Side-chain changes in an antibody Fv modelled against a bacterial DinB family protein

The starting design was an antibody Fv whose heavy (HC) and light (LC) variable domains sat against a helical surface of a bacterial DinB family protein. All structures were predicted, and each effect on binding was a computational judgement of the modelled interface, not a measurement. Numbering is sequential along each chain, and residues without an HC or LC label belong to the target.

Target: MQTISASINPTFKTLIDELRDTCLETVKLINQMEIEHLTEDQMEEILGELSVSVMHLQMHAGFVKEEIDKED

Starting design: VH: QVQLQESGPELVKPGASVKISCKASGYDFTSSYLSWVKQSNGKSLEWIGIIQIPASGANYNQKFKGKATLTVDQASSTAYMQLNSLTSEDSAVYYCVRDVRLLVNLDYWGQGTTLTVSS VL: DIVLTQSPSSIYASLGERVTLTCKASQDINKFVNWFQQKPGKSPKTLIYRTSTLFDGVPSRFSGGGSGQDYSLTISSLEFEDIGIYYCLQLHSLPPTFGGGTRLEIK

Backbone model:
């Protein structure tokens, strides 16, 4: 059994941090979407932000998977 | 202070391959991304792809998959783009472009590499 | 792919005039628009990201705005050094795409 802190190199750490940050932004936008009584304009803005956040998440997930497949 | 220095002009024959370099200085190369952009006829711009540094993961415009390959050499702070199976349609100016965050700023551009493909 | 339409292709204006350049997207791009300038014979220089945020070192006479499908770049008082081609770029969807450019000339 491996611990993350014992085996993480700096490159992988950077990838994971960027993925984590994108995940957190995506969750934040999902939570905002669930606020009651949003106007149509507010919902459109949140969905626009979410659409781009999901695009970035897909790209970051790809980068992390490629790195895991090289190292493990 | 940020500089992206691209390799010089290339004149090549159809069917050949070329490798364009982009040397970075004045910032932490390992905490960034580099995009590559094609400019045809002095005006038409197309995004080719982006490479993550230091991990060398890349994402490509579907139009350029199989045409372009993006790599990096961290030790020399240099990114590379290889273009394969060249045709006259590949004649263009190619830019490397820095981005601190994935497809957000595209803040600093190289000086461009002119590629001419002719018989 | 998202199409960005910049029109007109050329603008002729006098020194000191207020100039507004437009960029229309084929769909809502939620303010994910950058603007850059290309002077004759030079590489591009980024001016604005995310519709309205000026990049460091860009003169305050430049400003950006818009929402939905309609975006603009404004130069409050045209200077000789502002001659060049201006492009918009969308970063809303893959692949990122560029407008066709607007050439700005002194009349």
């Amino acid at each position: 059994m491996q611990t993350i802190s014992a085996s993480i190199n700096p490159t992988f750490k950077t990838l994971i941090d960027e993925l984590r940050d994108t995940c957190l932004e995506t969750v934040k936008l999902i939570n905002q979407m669930e606020i009651e009584h949003l106007t149509e304009d507010q919902m459109e803005e949140i969905l626009g932000e979410l659409s781009v956040s999901v695009m970035h998440l897909q790209m970051h997930a790809g980068f992390v998977k490629e790195e895991i497949d090289k190292e493990d | 202070q940020v500089q992206l220095q691209e390799s010089g002009p290339e004149l090549v024959k159809p069917g050949a391959s070329v490798k364009i370099s982009c040397k970075a200085s004045g910032y932490d190369f390992t905490s960034s991304y580099l995009s590559w952009v094609k400019q045809s006829n002095g005006k038409s711009l197309e995004w080719i792809g982006i490479i993550q540094i230091p991990a060398s993961g890349a994402n490509y415009n579907q139009k350029f998959k199989g045409k372009a390959t993006l790599t990096v050499d961290q030790a020399s702070s240099t990114a590379y783009m290889q273009l394969n199976s060249l045709t006259s349609e590949d004649s263009a100016v190619y830019y490397c472009v820095r981005d601190v965050r994935l497809l957000v700023n595209l803040d600093y551009w190289g000086q461009g590499t002119t590629l001419t493909v002719s018989s | 792919d998202i199409v960005l339409t910049q029109s007109p292709s050329s603008i002729y204006a006098s020194l000191g005039e207020r100039v507004t350049l437009t960029c229309k997207a084929s769909q809502d791009i939620n303010k994910f628009v950058n603007w850059f300038q290309q002077k004759p014979g030079k590489s591009p220089k980024t001016l604005i990201y995310r519709t309205s945020t000026l990049f460091d070192g860009v003169p305050s006479r430049f400003s950006g705005g818009g929402s939905g499908q309609d975006y603009s770049l404004t130069i409050s008082s045209l200077e000789f050094e502002d001659i060049g081609i201006y492009y918009c770029l969308q970063l809303h969807s893959l692949p990122p795409t560029f407008g066709g450019g607007t050439r700005l000339e002194i009349k």

HC CDR1 and CDR2 covered Thr11, Leu15, Glu18, Phe63 and Lys70. In the middle, HC Leu102 of CDR3 lay against His56, Met59 and His60, with its backbone hydrogen-bonded to His56. The LC covered Gly48, Val52 and Met55, and LC Arg50 formed a salt bridge with Glu49. Each mutant was compared with the template, the best design up to that point.

The first mutant combined HC Gln52→Lys and Ser56→Tyr with LC Asn30→Lys and Leu94→Met. HC Gln52 had touched Leu15 and Phe63 and hydrogen-bonded to Glu18, while HC Ser56 grazed Lys70. LC Asn30 had met Gly48, and LC Leu94 both Met55 and Met59. The mutant scored far below the template. It could not be placed reliably on the target, so the cause remained unclear.

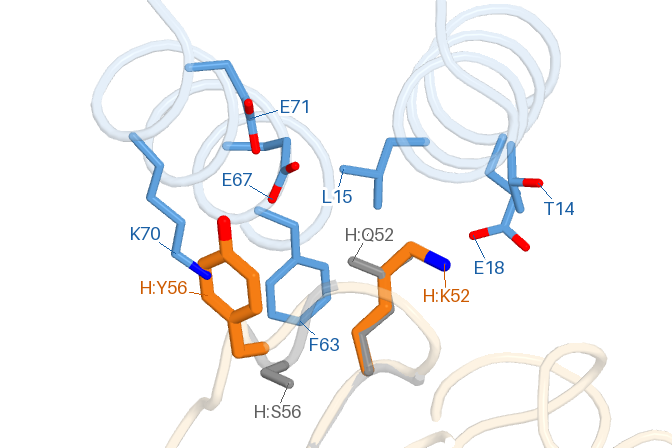
HC Gln52→Lys and Ser56→Tyr, overlaid on the earlier pose near Leu15, Glu18, Phe63 and Lys70, with old side chains gray, new ones orange and target residues blue. In every panel, a dashed line is a polar contact in that particular model; the text follows the consensus of the predictions, so the two can differ.

LC Leu94→Phe altered the CDR3 residue resting on Met55 and Met59. The predicted effect was negative. The ring only brushed the methionines, suggesting that it fitted less well than leucine, and LC Asp28 came near the like-charged Glu44.

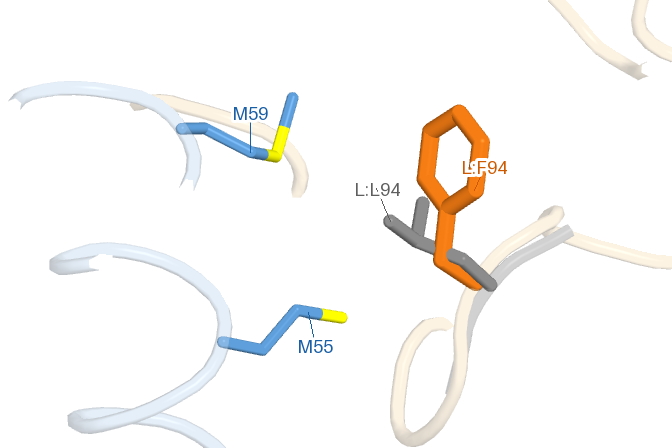
LC Leu94→Phe with Met55 and Met59.

LC His92→Phe replaced a nearby CDR3 residue that touched Val52. The modelled interface improved, and this mutant became the template. Phenylalanine covered Gly48 and Ser51 as well as Val52. Small side chains leave a helix surface open, which probably suited a broad, nonpolar ring.

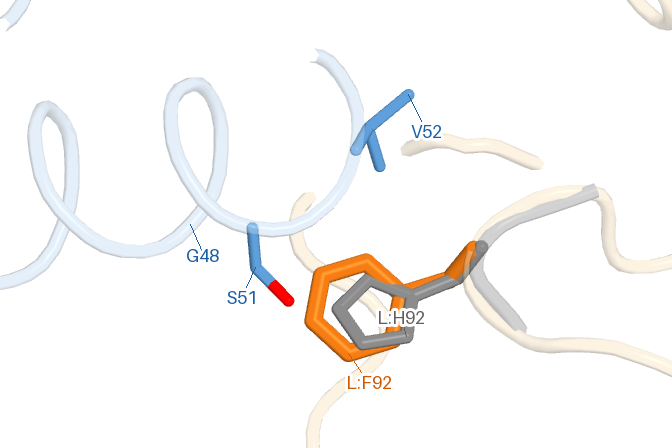
LC His92→Phe with Gly48, Ser51 and Val52.

HC Gln52→His was paired with LC Phe32→Tyr, at positions contacting Leu15 and Phe63, and Val52, respectively. The pair scored above the template and was carried forward. HC His52 kept those contacts and hydrogen-bonded to Glu18. LC Tyr32 stayed on Val52 and hydrogen-bonded to Glu49, as did LC Asn30, although HC Pro54 slipped from Thr11 and HC Leu102 from Phe63. Either new ring may have helped by offering a donor to a glutamate while covering nonpolar surface.

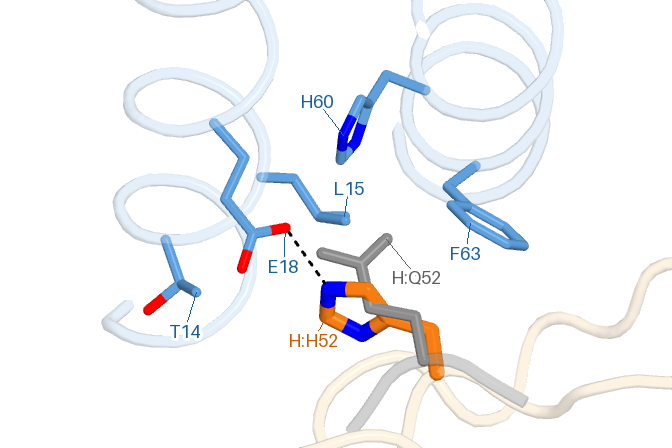
HC Gln52→His with Leu15, Glu18, His60 and Phe63.

LC Asn30→Pro and Phe92→Met came next. The asparagine had touched Gly48 and bonded to Glu49, and the phenylalanine had spanned Gly48, Ser51 and Val52. The modelled interaction got weaker. Both new residues met Ser51, but neither covered Gly48, and proline cannot donate a hydrogen bond. HC Arg101 gained a salt bridge to Glu49, but HC Tyr33 and Ala55 lost their bonds to Glu18 and Lys70, suggesting a less favorable seating.

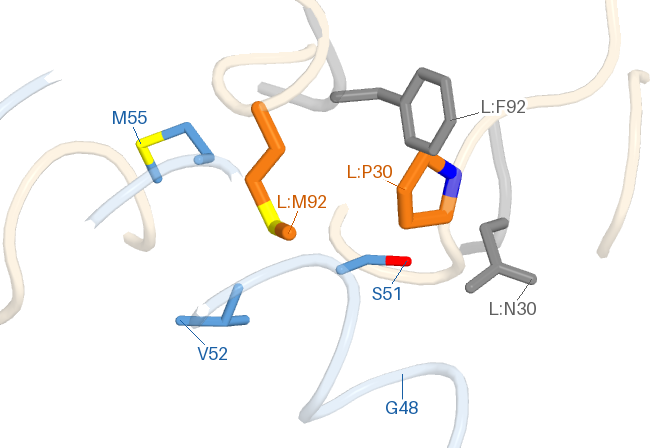
LC Phe92→Met and Asn30→Pro near Gly48, Ser51, Val52 and Met55, with the old binder overlaid on the new pose.

LC Tyr32→Leu exchanged the CDR1 ring that lay on Val52 and bonded to Glu49. The modelled interface deteriorated sharply. Leucine retained only Val52, and hydrogen bonds from LC Asn30, HC Tyr33 and HC Ala55 also disappeared. Nonpolar contact alone seemed insufficient here, and tyrosine's reach to Glu49 may have steadied the whole pose.

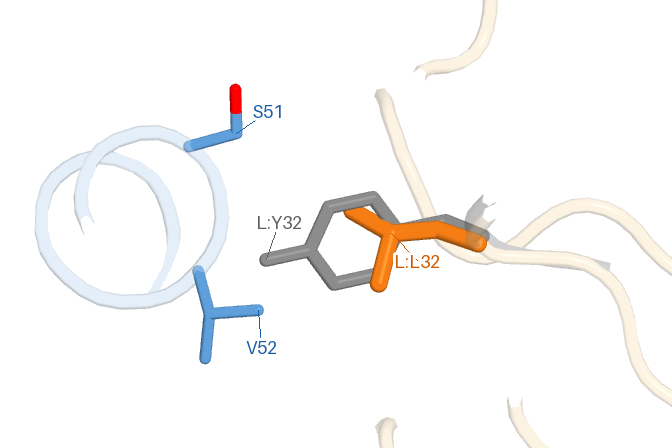
LC Tyr32→Leu near Ser51 and Val52, with the old binder overlaid on the new pose.

HC Ala55→Thr enlarged a CDR2 residue that touched Leu15 and bonded through its backbone to Lys70. This mutant scored below the template. Threonine kept both interactions and added Glu67, while HC Tyr33 and Leu102 reached Phe63, so the contacts did not explain the decline.

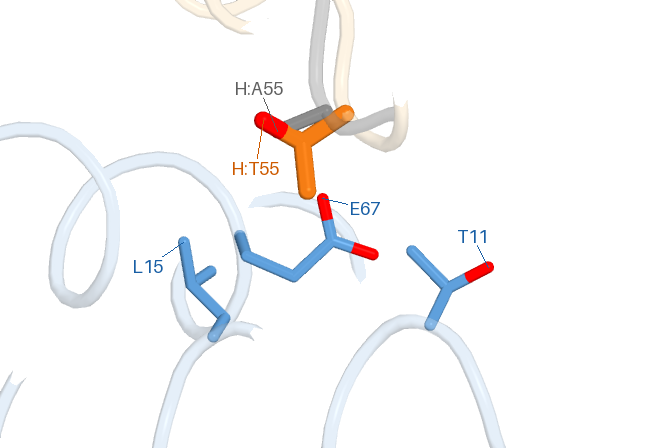
HC Ala55→Thr with Thr11, Leu15 and Glu67.

Another mutant joined HC Leu34→Met, Pro54→Val and Gly57→Ser with LC Asn30→Thr. HC Leu34 had no stable target contact, HC Pro54 skimmed Thr11, and HC Gly57 skimmed Phe63 and Glu66. LC Asn30 had engaged Gly48 and Glu49. The predicted effect was positive, and all four changes entered the template.

HC Val54 now rested on Thr11, and HC Ser57 met Phe63 and hydrogen-bonded to Glu66, while HC Met34 stayed clear of the target. LC Thr30 touched Gly48 and Glu49 without the hydrogen bond. HC Tyr33 traded its Glu18 bond for contact with Phe63, and LC Asp28 approached Glu44. A closer CDR2 fit was a plausible reason for the gain, but no change was isolated.

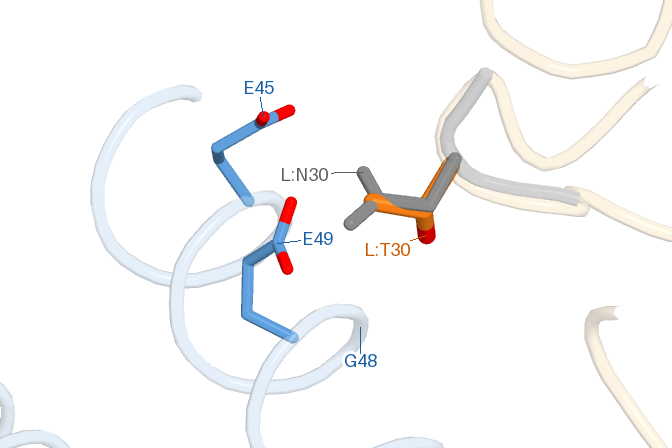
LC Asn30→Thr with Glu45, Gly48 and Glu49.

LC Thr53→Asn altered a CDR2 position with no lasting target contact. The mutant scored about level with the template and was not retained. Asparagine also stayed off the target, probably explaining the indifference.

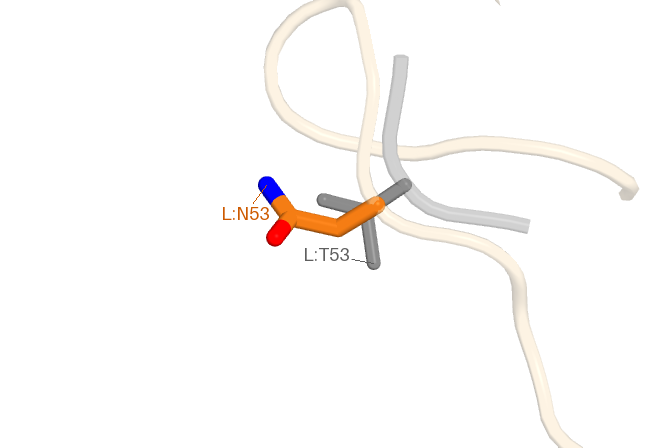
LC Thr53→Asn, with no target residue near enough to draw.

HC Leu103→Tyr replaced a CDR3 residue lying against Met59. The modelled interaction weakened. Tyrosine still met Met59, but neighboring HC Leu102 lost its packing against His56, perhaps because the larger ring crowded the loop.

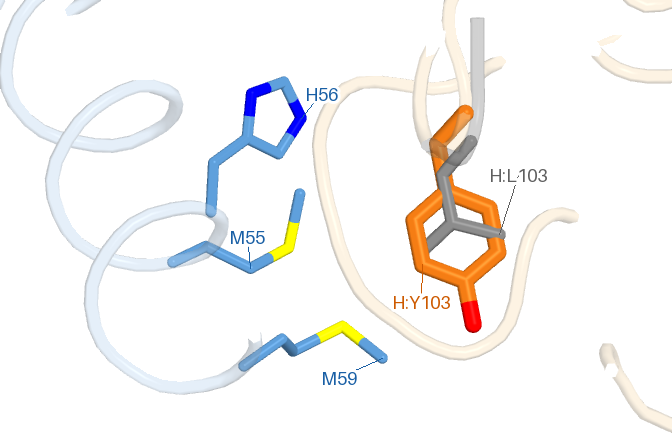
HC Leu103→Tyr with Met55, His56 and Met59.

HC Val104→Ile, at a residue grazing His56, accompanied LC Thr30→Asn, Tyr32→Phe and Phe92→His, which restored starting residues at positions then covering Gly48, Glu49, Ser51 and Val52. The predicted effect was strongly negative. HC Ile104 settled against His56, but the restored residues reached only Gly48 and Val52, and HC Tyr33 left Phe63. Losing the tyrosine's bond to Glu49 and the phenylalanine's broad coverage probably outweighed any gain.

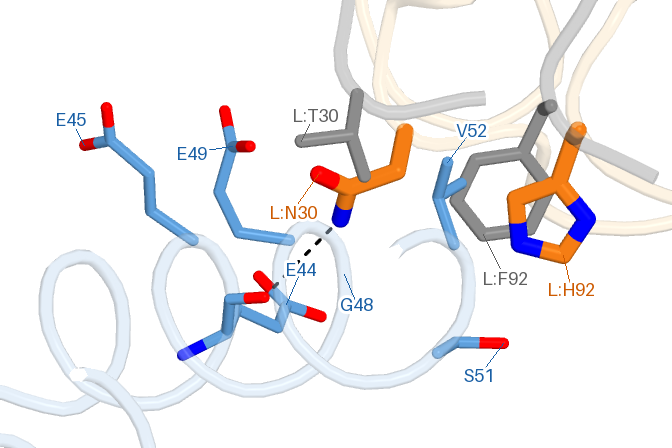
LC Phe92→His and Thr30→Asn with Gly48, Glu49, Ser51 and Val52.

HC Ser56→Asp and Val104→Thr changed one residue then clear of the target and another that brushed His56. The modelled interface was essentially unchanged, and the template stood. Neither replacement made a stable contact, consistent with these residues contributing little.

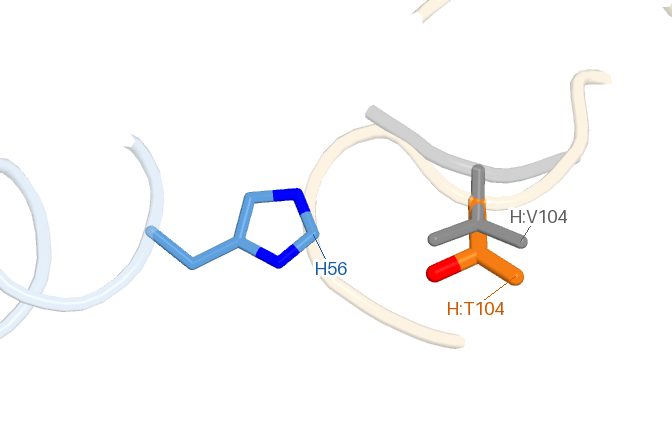
HC Val104→Thr with His56.

HC His52→Met was combined with LC Thr30→Arg, Tyr32→Asn and Arg50→His. The histidine had engaged Leu15, Phe63 and Glu18, and all three LC residues had contacted Glu49. The mutant fell far below the template. HC Met52 kept the nonpolar contacts but not the Glu18 bond, which HC Tyr33 took up. LC Arg30 bonded to the Glu44 backbone, LC Asn32 only skimmed Val52, and LC His50 lost touch with the target. Leaving Glu49 without partners was a likely contributor.

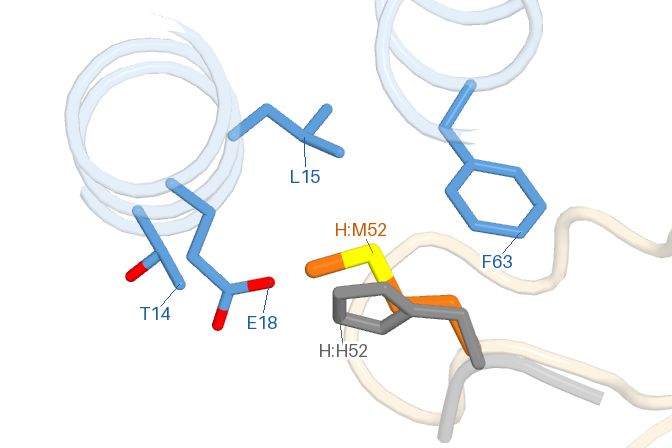
HC His52→Met with Thr14, Leu15, Glu18 and Phe63.

HC Leu103→Asp was tested with LC Thr30→Gln, Leu91→Met and Leu94→Ala. HC Leu103 had touched Met59, LC Thr30 had met Gly48 and Glu49, and LC Leu94 and, faintly, Leu91 had met Met55. The predicted effect was strongly negative. No dependable pose emerged, but placing a charge beside Met59 and trimming the cover over Met55 may both have been costly.

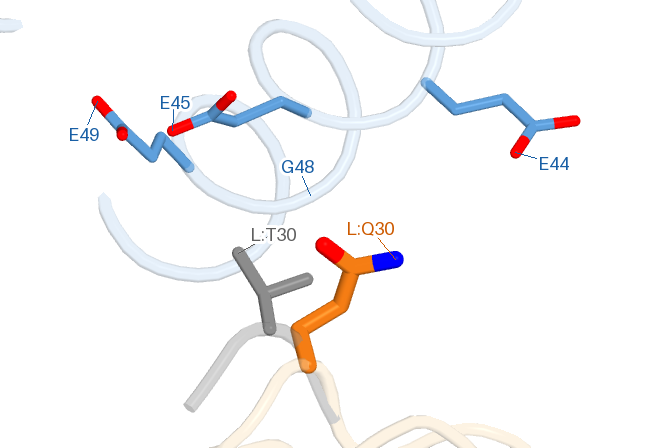
LC Thr30→Gln with Glu44, Glu45, Gly48 and Glu49.

HC Leu102→Phe was made with LC Tyr32→Gly, Ser93→Thr and Leu94→Met. HC Leu102 had contacted His56, Met59, His60 and Phe63, and LC Tyr32 had engaged Glu49 and Val52. LC Leu94 lay on Met55, which LC Ser93 grazed. The modelled interaction became much weaker. The replacements preserved those contacts except for LC Gly32, which lost both. Among other shifts, LC Thr30 left Glu49 and HC Leu103 left Met59. Tyrosine removal was the likeliest cause, given the earlier leucine result, though it was not isolated here.

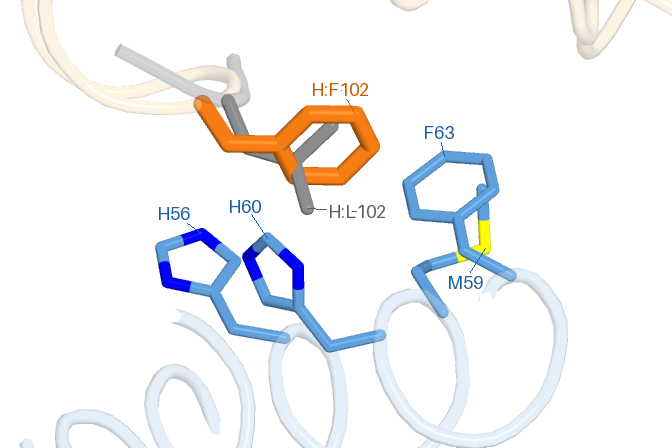
HC Leu102→Phe with His56, Met59, His60 and Phe63.

The best design carried HC Leu34→Met, Gln52→His, Pro54→Val and Gly57→Ser, and LC Asn30→Thr, Phe32→Tyr and His92→Phe. It scored far above the starting design, and its interface was predicted with confidence.

Final design: VH: QVQLQESGPELVKPGASVKISCKASGYDFTSSYMSWVKQSNGKSLEWIGIIHIVASSANYNQKFKGKATLTVDQASSTAYMQLNSLTSEDSAVYYCVRDVRLLVNLDYWGQGTTLTVSS VL: DIVLTQSPSSIYASLGERVTLTCKASQDITKYVNWFQQKPGKSPKTLIYRTSTLFDGVPSRFSGGGSGQDYSLTISSLEFEDIGIYYCLQLFSLPPTFGGGTRLEIK

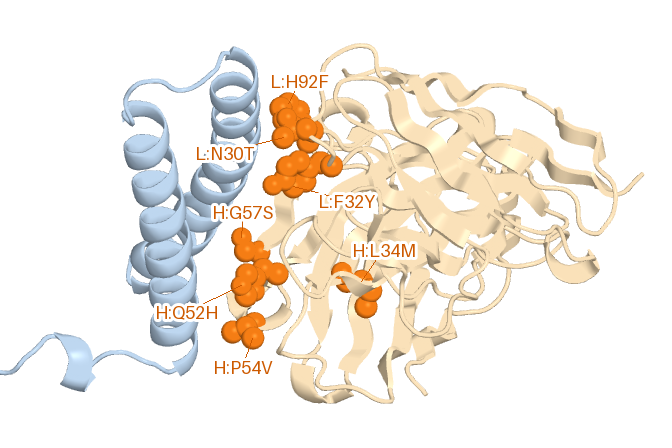
The final complex, with the target pale blue, the binder pale orange and side chains differing from the start as orange spheres.

Overall, the predictions favored nonpolar cover of the helical face, with polar partners for its glutamates. On the LC, this meant Phe92 over the target's Gly48, Ser51 and Val52, and Tyr32 bonding to Glu49 alongside the Arg50 salt bridge. Leucines at HC 102, HC 103 and LC 94 covered the central methionines and histidines. In HC CDR2, the favored combination was His52 between the target's Leu15, Phe63 and Glu18, a small Ala55, Val54 against Thr11, and Ser57 bonding to Glu66, although only the alanine was assessed by a lone change. The predictions argued against aromatic rings at LC 94 or HC 103, threonine at HC 55 and, most consistently, giving up LC Tyr32 and its hydrogen bond to Glu49.